The target is the probable transcription termination protein NusA from Thermoplasmata, or possibly one domain of it.

Target sequence: MREITLSDEEIRRIRVASDITKVDILDCIEADDRIVFVVRKGLIGFALGKNARNLEILRNLFKKNIWFVEFDENEENFIRNLFKPFEVKSVTIERVGNRNVAKVEVKQREKSRIIGKGGKNVQLMRALAKRHSSVDDIQIL

Starting minibinder sequence: SDSDQYITVEKDGKKIRFNATALIKESGFSPTALKELILKLLEKMPDGEKIKIELNNPEELNALIKAV

All structures and binding effects described here come from computation rather than measurement.

The first mutant carries P31T, in the binder's second helix, where proline rests against target residues D24, L26 and R40. When this replacement is applied, contact with the target should strengthen. Threonine gives up the proline's packing but hydrogen-bonds to the target's D24 through both backbone and side chain. Nearby, binder T32 adds a backbone hydrogen bond to D24, while binder K35 gains one to the backbone of target I25 and loses touch with I14. The likely reason for the gain is that an aspartate welcomes hydrogen-bond donors: proline has none, whereas threonine offers a backbone NH and a hydroxyl. This mutant becomes the running best.

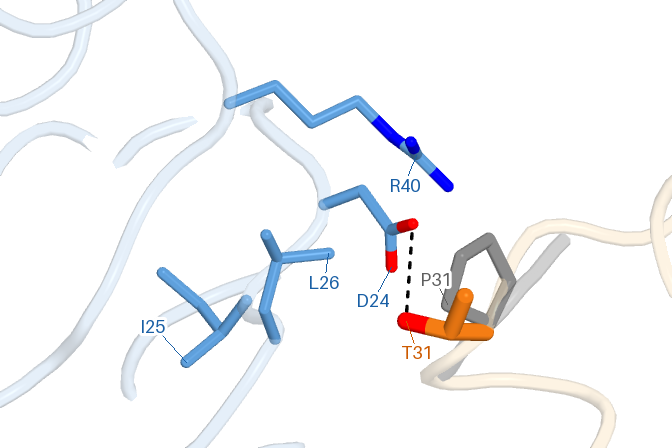
P31T beside target D24, I25, L26 and R40, with the old side chain in gray, the new one in orange and target residues in blue. In every panel, a dashed line is a polar contact in that particular model; the text goes by what most predictions agree on, which may be fewer bonds.

The next mutant combines I7V and K35Y. I7, on the binder's first strand, touches target L6. K35, on the second helix, lies against target L6 and I11 and hydrogen-bonds to the backbone of I25 and L26. In comparison to the running best, the binder carrying both shows a predicted gain in affinity. Valine reaches target I4 as well as L6. Tyrosine covers target L6, I11, I14 and L26, keeping the bond to L26 but not to I25, and binder T31 gains a hydrogen bond to target R40. An aromatic ring plausibly suits this hydrophobic patch better than a charged lysine, though the credit cannot be divided between the replacements. Both join P31T in the running best.

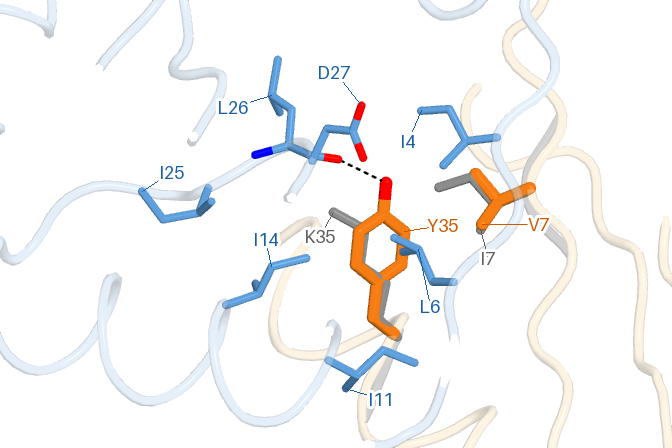
K35Y and I7V among target I4, L6, I11, I14, I25 and L26.

S3N alters a loop residue near the binder's N-terminus that only grazes target R2. Versus the running best, the S3N variant is probably an equally good binder. Asparagine stays just as peripheral, so one small polar side chain seems to serve as well as another. The replacement is not kept.

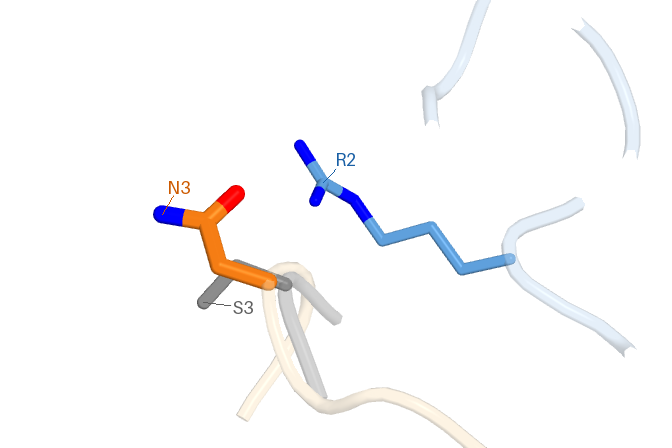
S3N near target R2.

T8I comes paired with L23I. Binder T8, on the first strand, forms backbone hydrogen bonds with target I4 and L6 and leans on T5; L23, in the first helix, has no lasting contact with the target. When the pair is applied, binding should persist essentially unchanged. Isoleucine at position 8 keeps the strand pairing and also touches target E3, while binder Q5 loses contact with target I4. Position 23 remains uninvolved. Threonine and isoleucine are both beta-branched and comfortable in strands, which may explain the tolerance. Neither replacement is adopted.

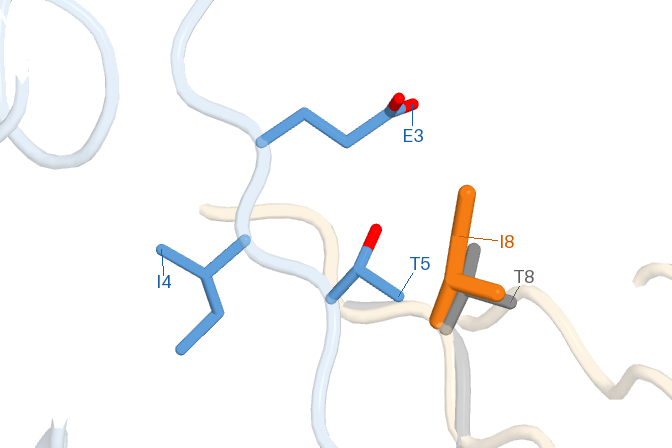
T8I with target E3, I4 and T5.

Another mutant joins T8I to Y6F. Like T8, binder Y6 pairs with the target backbone to backbone, in its case at R2 and I4. Compared with the running best, this binder shows no appreciable change in computed affinity. Both new side chains touch target E3, and the backbone bonds survive. The pairing itself probably matters more than extra hydrophobic contact beside a glutamate. The running best stands.

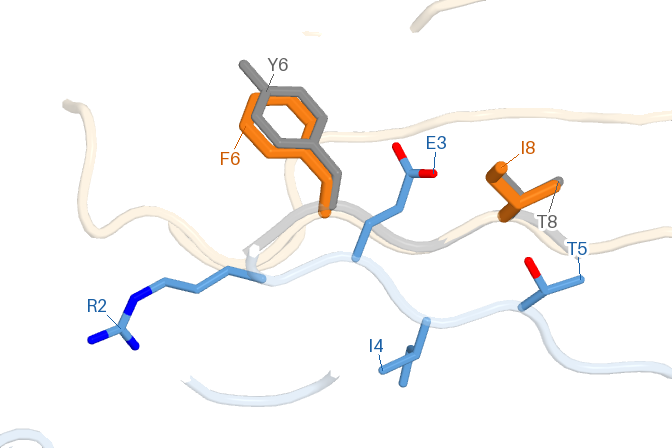
T8I and Y6F alongside target R2, E3, I4 and T5.

S30T changes the loop residue just before the binder's second helix, where serine brushes target D24. The S30T variant is predicted to bind about as well as the running best. Threonine makes the same marginal contact, its added methyl group apparently finding nothing to engage, and it is set aside.

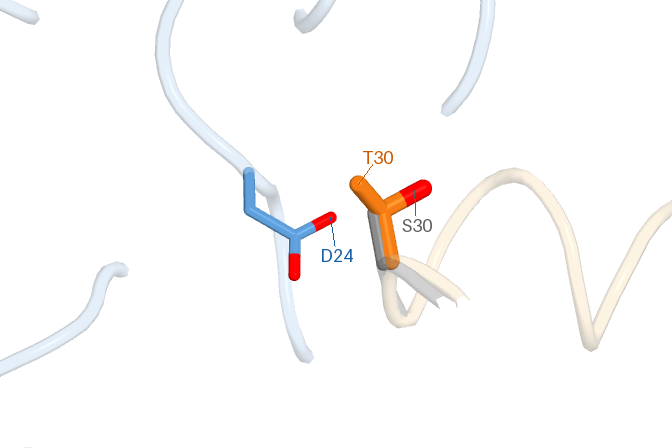
S30T near target D24.

D2E is now tested with T8I. Binder D2 sits in the N-terminal loop, at the fringe of target R2, and T8 lies over target T5. When these replacements are applied, the strength of the interaction should hold steady. Glutamate, despite its longer reach, forms no salt bridge with R2. Isoleucine again adds contact with target E3 as binder Q5 loses target I4, perhaps an even trade. Neither is carried forward.

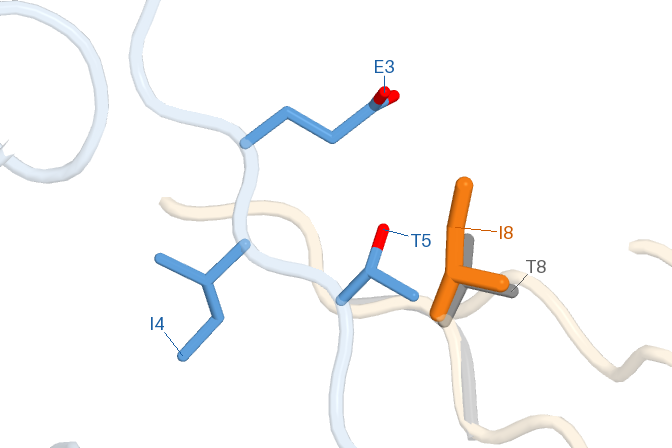
T8I, from the mutant that also carries D2E, with target E3, I4 and T5.

E10K and E36D are applied together. Binder E10, on the first strand, touches target T5 and bonds to the backbone of L6, while E36, on the second helix, forms a salt bridge with target R15. In comparison to the running best, the double mutant shows no real shift in predicted affinity. Lysine preserves the contacts at position 10 and adds target S7. The shorter aspartate loses the salt bridge, and binder T32 also slips off R15. Either the effects offset each other or neither matters much. The running best is retained.

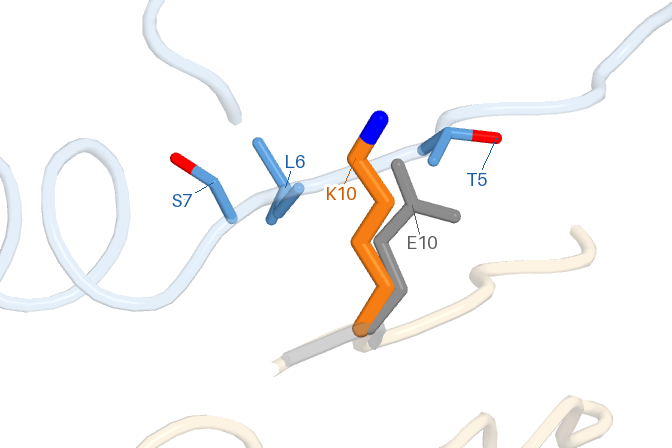
E10K beside target T5, L6 and S7.

T8I is then made alone, replacing the threonine that lies over target T5 and pairs with I4 and L6. Versus the running best, this variant is probably an equally good binder. The backbone bonds remain, contact with target E3 appears, and binder Q5 parts from target I4. With the replacement isolated, the threonine hydroxyl looks dispensable, but isoleucine brings no net benefit and is not kept.

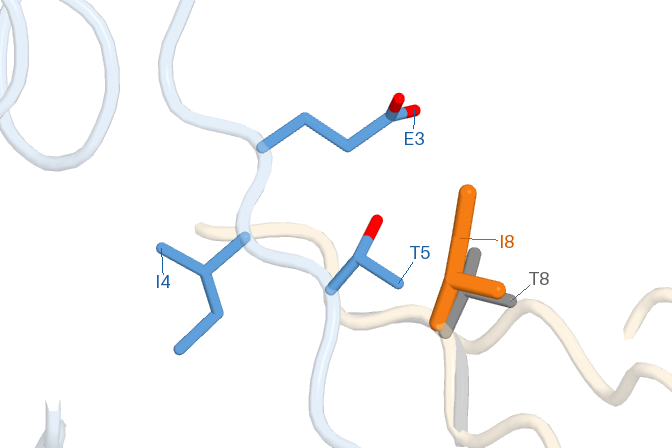
T8I on its own, facing target E3, I4 and T5.

K50T affects a binder loop residue that makes no persistent contact with the target. When it is applied, binding should stay about the same. Threonine is equally detached, so removing this positive charge presumably goes unnoticed at the interface. Lysine stays.

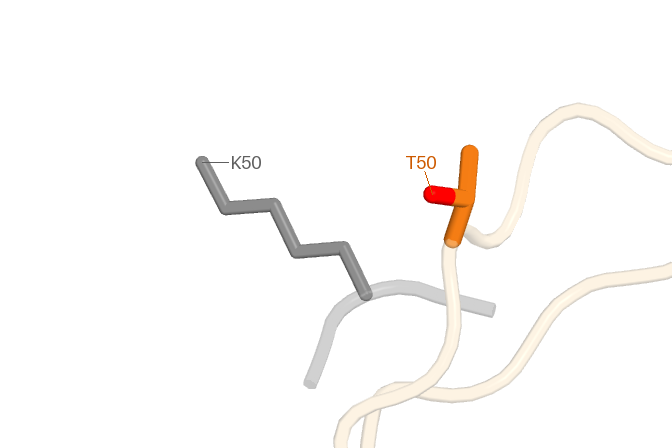
K50T, with no target residue close enough to be drawn.

S30G and T31H change the approach to the binder's second helix and the helix itself. S30 skims target D24, while T31 hydrogen-bonds to target D24 and R40 and touches L26. Relative to the running best, the binder carrying both shows no change in expected affinity. Glycine makes only glancing contact with D24 and R40. Histidine keeps the backbone and side-chain bonds to D24 and the contact with L26, but the bond to R40 goes, as does binder T32's contact with target R15. This fits the idea that donating hydrogen bonds to D24 is the main job of position 31. The pair is not adopted.

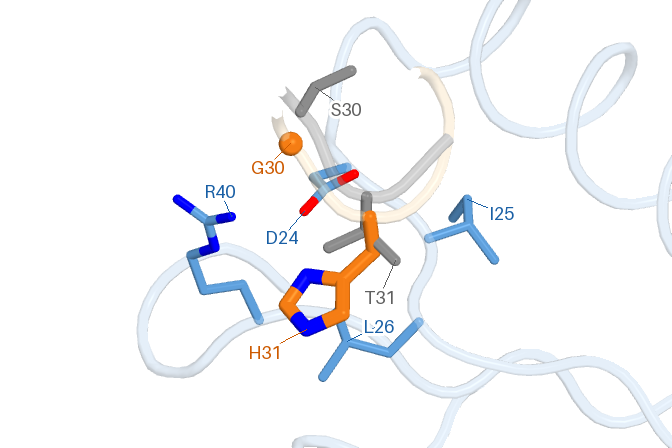
T31H and S30G around target D24, I25, L26 and R40.

E36L and L39I both lie on the binder's second helix, where E36 pairs its charge with target R15 and L39 rests on target D8 and I11. This variant is probably as good a binder as the running best. Leucine at 36 lies against R15 without a salt bridge, and isoleucine at 39 keeps the same partners. Binder T32 loses target R15, and binder Y35 loses target I11. The contacts alone do not explain why these losses cost so little. Neither replacement is kept.

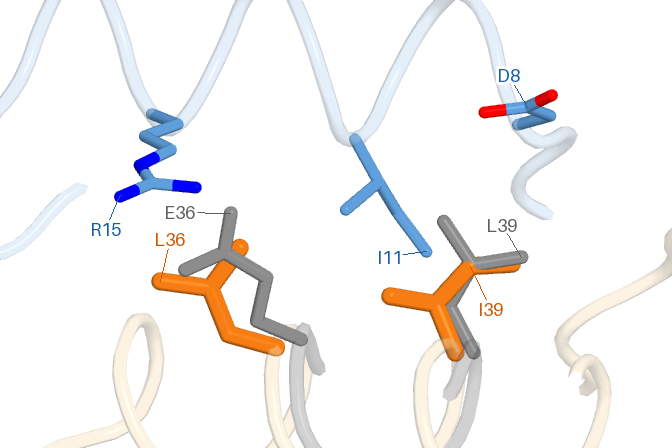
L39I and E36L facing target D8, I11 and R15.

Y6F is now made by itself, at the strand position whose backbone bonds to target R2 and I4. When the hydroxyl is removed in this way, the association should remain as strong as before. Phenylalanine keeps that pairing and this time adds no contact with target E3. The position seems to work through its main chain, with either ring acceptable. Tyrosine remains.

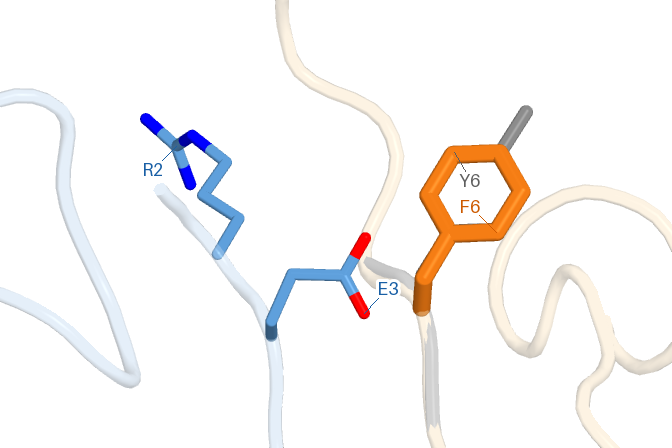
Y6F next to target R2 and E3.

Y35F removes the hydroxyl from the binder tyrosine that covers target L6, I11, I14 and L26 and hydrogen-bonds to the backbone of L26. In comparison to the running best, the binder carrying Y35F shows essentially the same modelled affinity. Phenylalanine loses the hydrogen bond but retains all the packing, which suggests that the ring's fit against the hydrophobic patch matters more than the polar tip. The running best keeps its tyrosine.

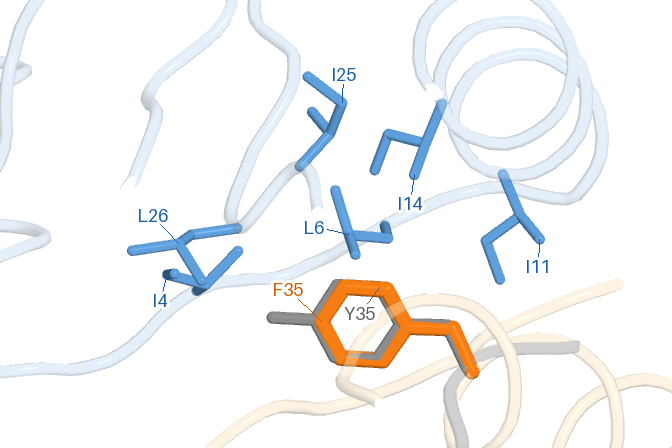
Y35F among target I4, L6, I11, I14, I25 and L26.

D2S removes a negative charge from the binder's N-terminal loop, where aspartate has only slight contact with target R2. Versus the running best, the D2S variant probably binds equally well. Serine is just as marginal. Since glutamate was also tolerated here, charge at this position appears unimportant, and the replacement is dropped.

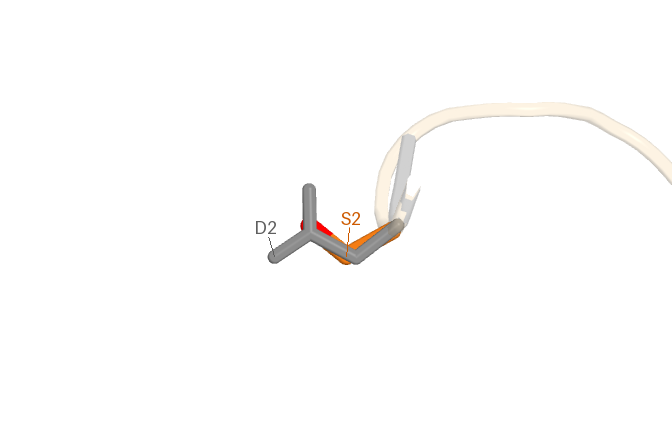
D2S, shown without target residues because none lies close enough.

V9I enlarges a residue on the binder's first strand that touches target I11. When it is applied, the hold on the target should be about as firm as before. Isoleucine still meets I11, while binder V7 loses contact with target L6. The site seems to accommodate the extra carbon without profiting from it, so valine stays.

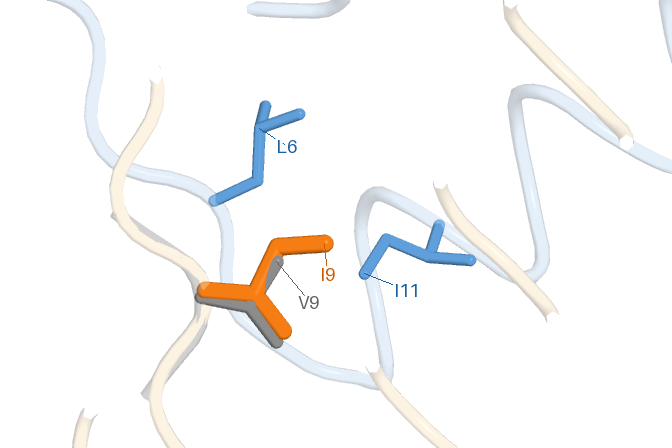
V9I with target L6 and I11.

E36D, made alone, shortens the binder side chain that forms the salt bridge to target R15. Compared with the running best, this binder shows no notable change in predicted affinity. Aspartate only skirts target I11 and R15, and the bridge is gone. Together with the leucine variant, this suggests that the ion pair adds little, perhaps because water competes for both charges. E36 is retained.

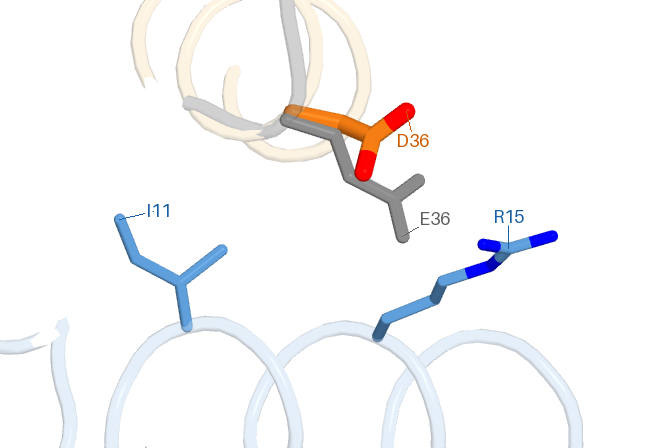
E36D near target I11 and R15.

Q5E is combined with T8H. Binder Q5, in the loop leading into the first strand, hydrogen-bonds to the backbone of target R2 and R131 and touches R2 and I4; T8 pairs with target I4 and L6 and touches T5. Versus the running best, this variant is probably the weaker binder. Histidine preserves the strand pairing and adds packing and a hydrogen bond with target E3. Glutamate, however, keeps only the contact with R2. Unlike glutamine's amide, a carboxylate cannot donate hydrogen bonds to backbone carbonyls, which makes Q5E the likelier cause, although neither replacement is tested alone. The running best is unchanged.

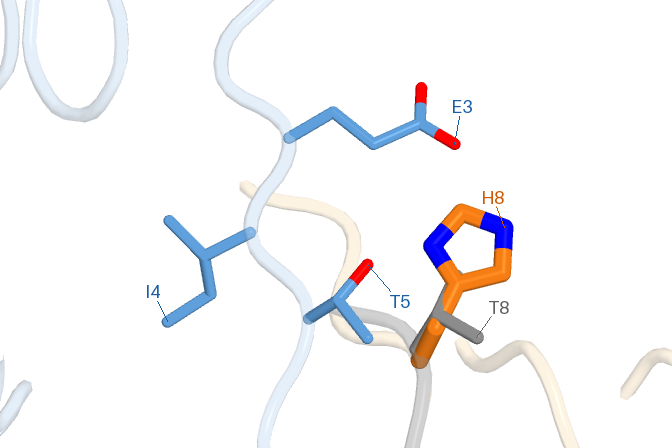
T8H, from the mutant that also carries Q5E, with target E3, I4 and T5.

V7L is paired with I24L. Binder V7 nestles against target I4 and L6, while I24, in the first helix, scarcely reaches target R40. When these replacements are applied, contact with the target should weaken greatly. Leucine at 7 keeps I4 but loses L6, and position 24 stays marginal. Binder Q5 loses its hydrogen bond to target R2 and its packing with R2 and I4, while binder R17 gains packing with target E3. Leucine lacks the beta-branching of valine and isoleucine and may seat the strand poorly, but I24L could also disturb the binder's own fold, so the cause remains uncertain. Both are discarded.

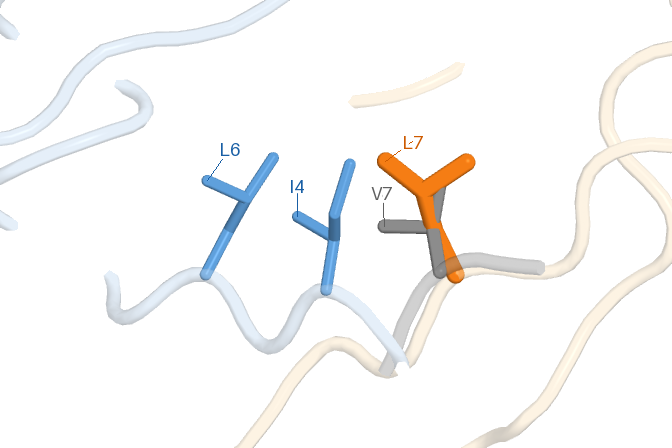
V7L against target I4 and L6.

The best design overall carries I7V, P31T and K35Y. It is predicted to bind better than the starting design, with a confidently modelled interface.

Its sequence is: SDSDQYVTVEKDGKKIRFNATALIKESGFSTTALYELILKLLEKMPDGEKIKIELNNPEELNALIKAV

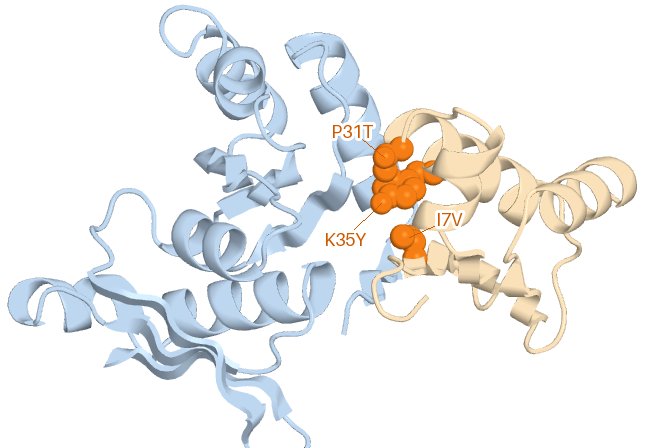
The whole final complex, with the target in pale blue, the binder in pale orange and the side chains that differ from the start as orange spheres.

The predictions favor a binder that pairs a strand with the target's N-terminal segment and lays a helix over the neighboring hydrophobic patch. Binder positions 6, 8 and 10 supply the backbone bonds to target R2, I4 and L6 and tolerate some variety in their side chains. Between them, beta-branched hydrophobic residues are favored: valine at 7 against target I4 and L6, and valine or isoleucine at 9 against I11. Glutamine at 5 ties the end of the strand to the target's backbone. Binder K11 and R17 form salt bridges with target D8 and E3, though their worth is untested.

On the helix, the predictions favor a hydrogen-bond donor such as threonine at binder position 31, working with T32 to hold target D24. They also favor an aromatic ring at 35, tyrosine or phenylalanine, over target L6, I11, I14 and L26, with leucine or isoleucine at 39 beside I11. The salt bridge from position 36 appears optional, and the replacements tried at 2, 3, 23, 30 and 50 offer no computed benefit. The choices to avoid are proline at 31 and the pairs Q5E with T8H and, above all, V7L with I24L, both of which loosen the modelled grip of binder Q5 on the target.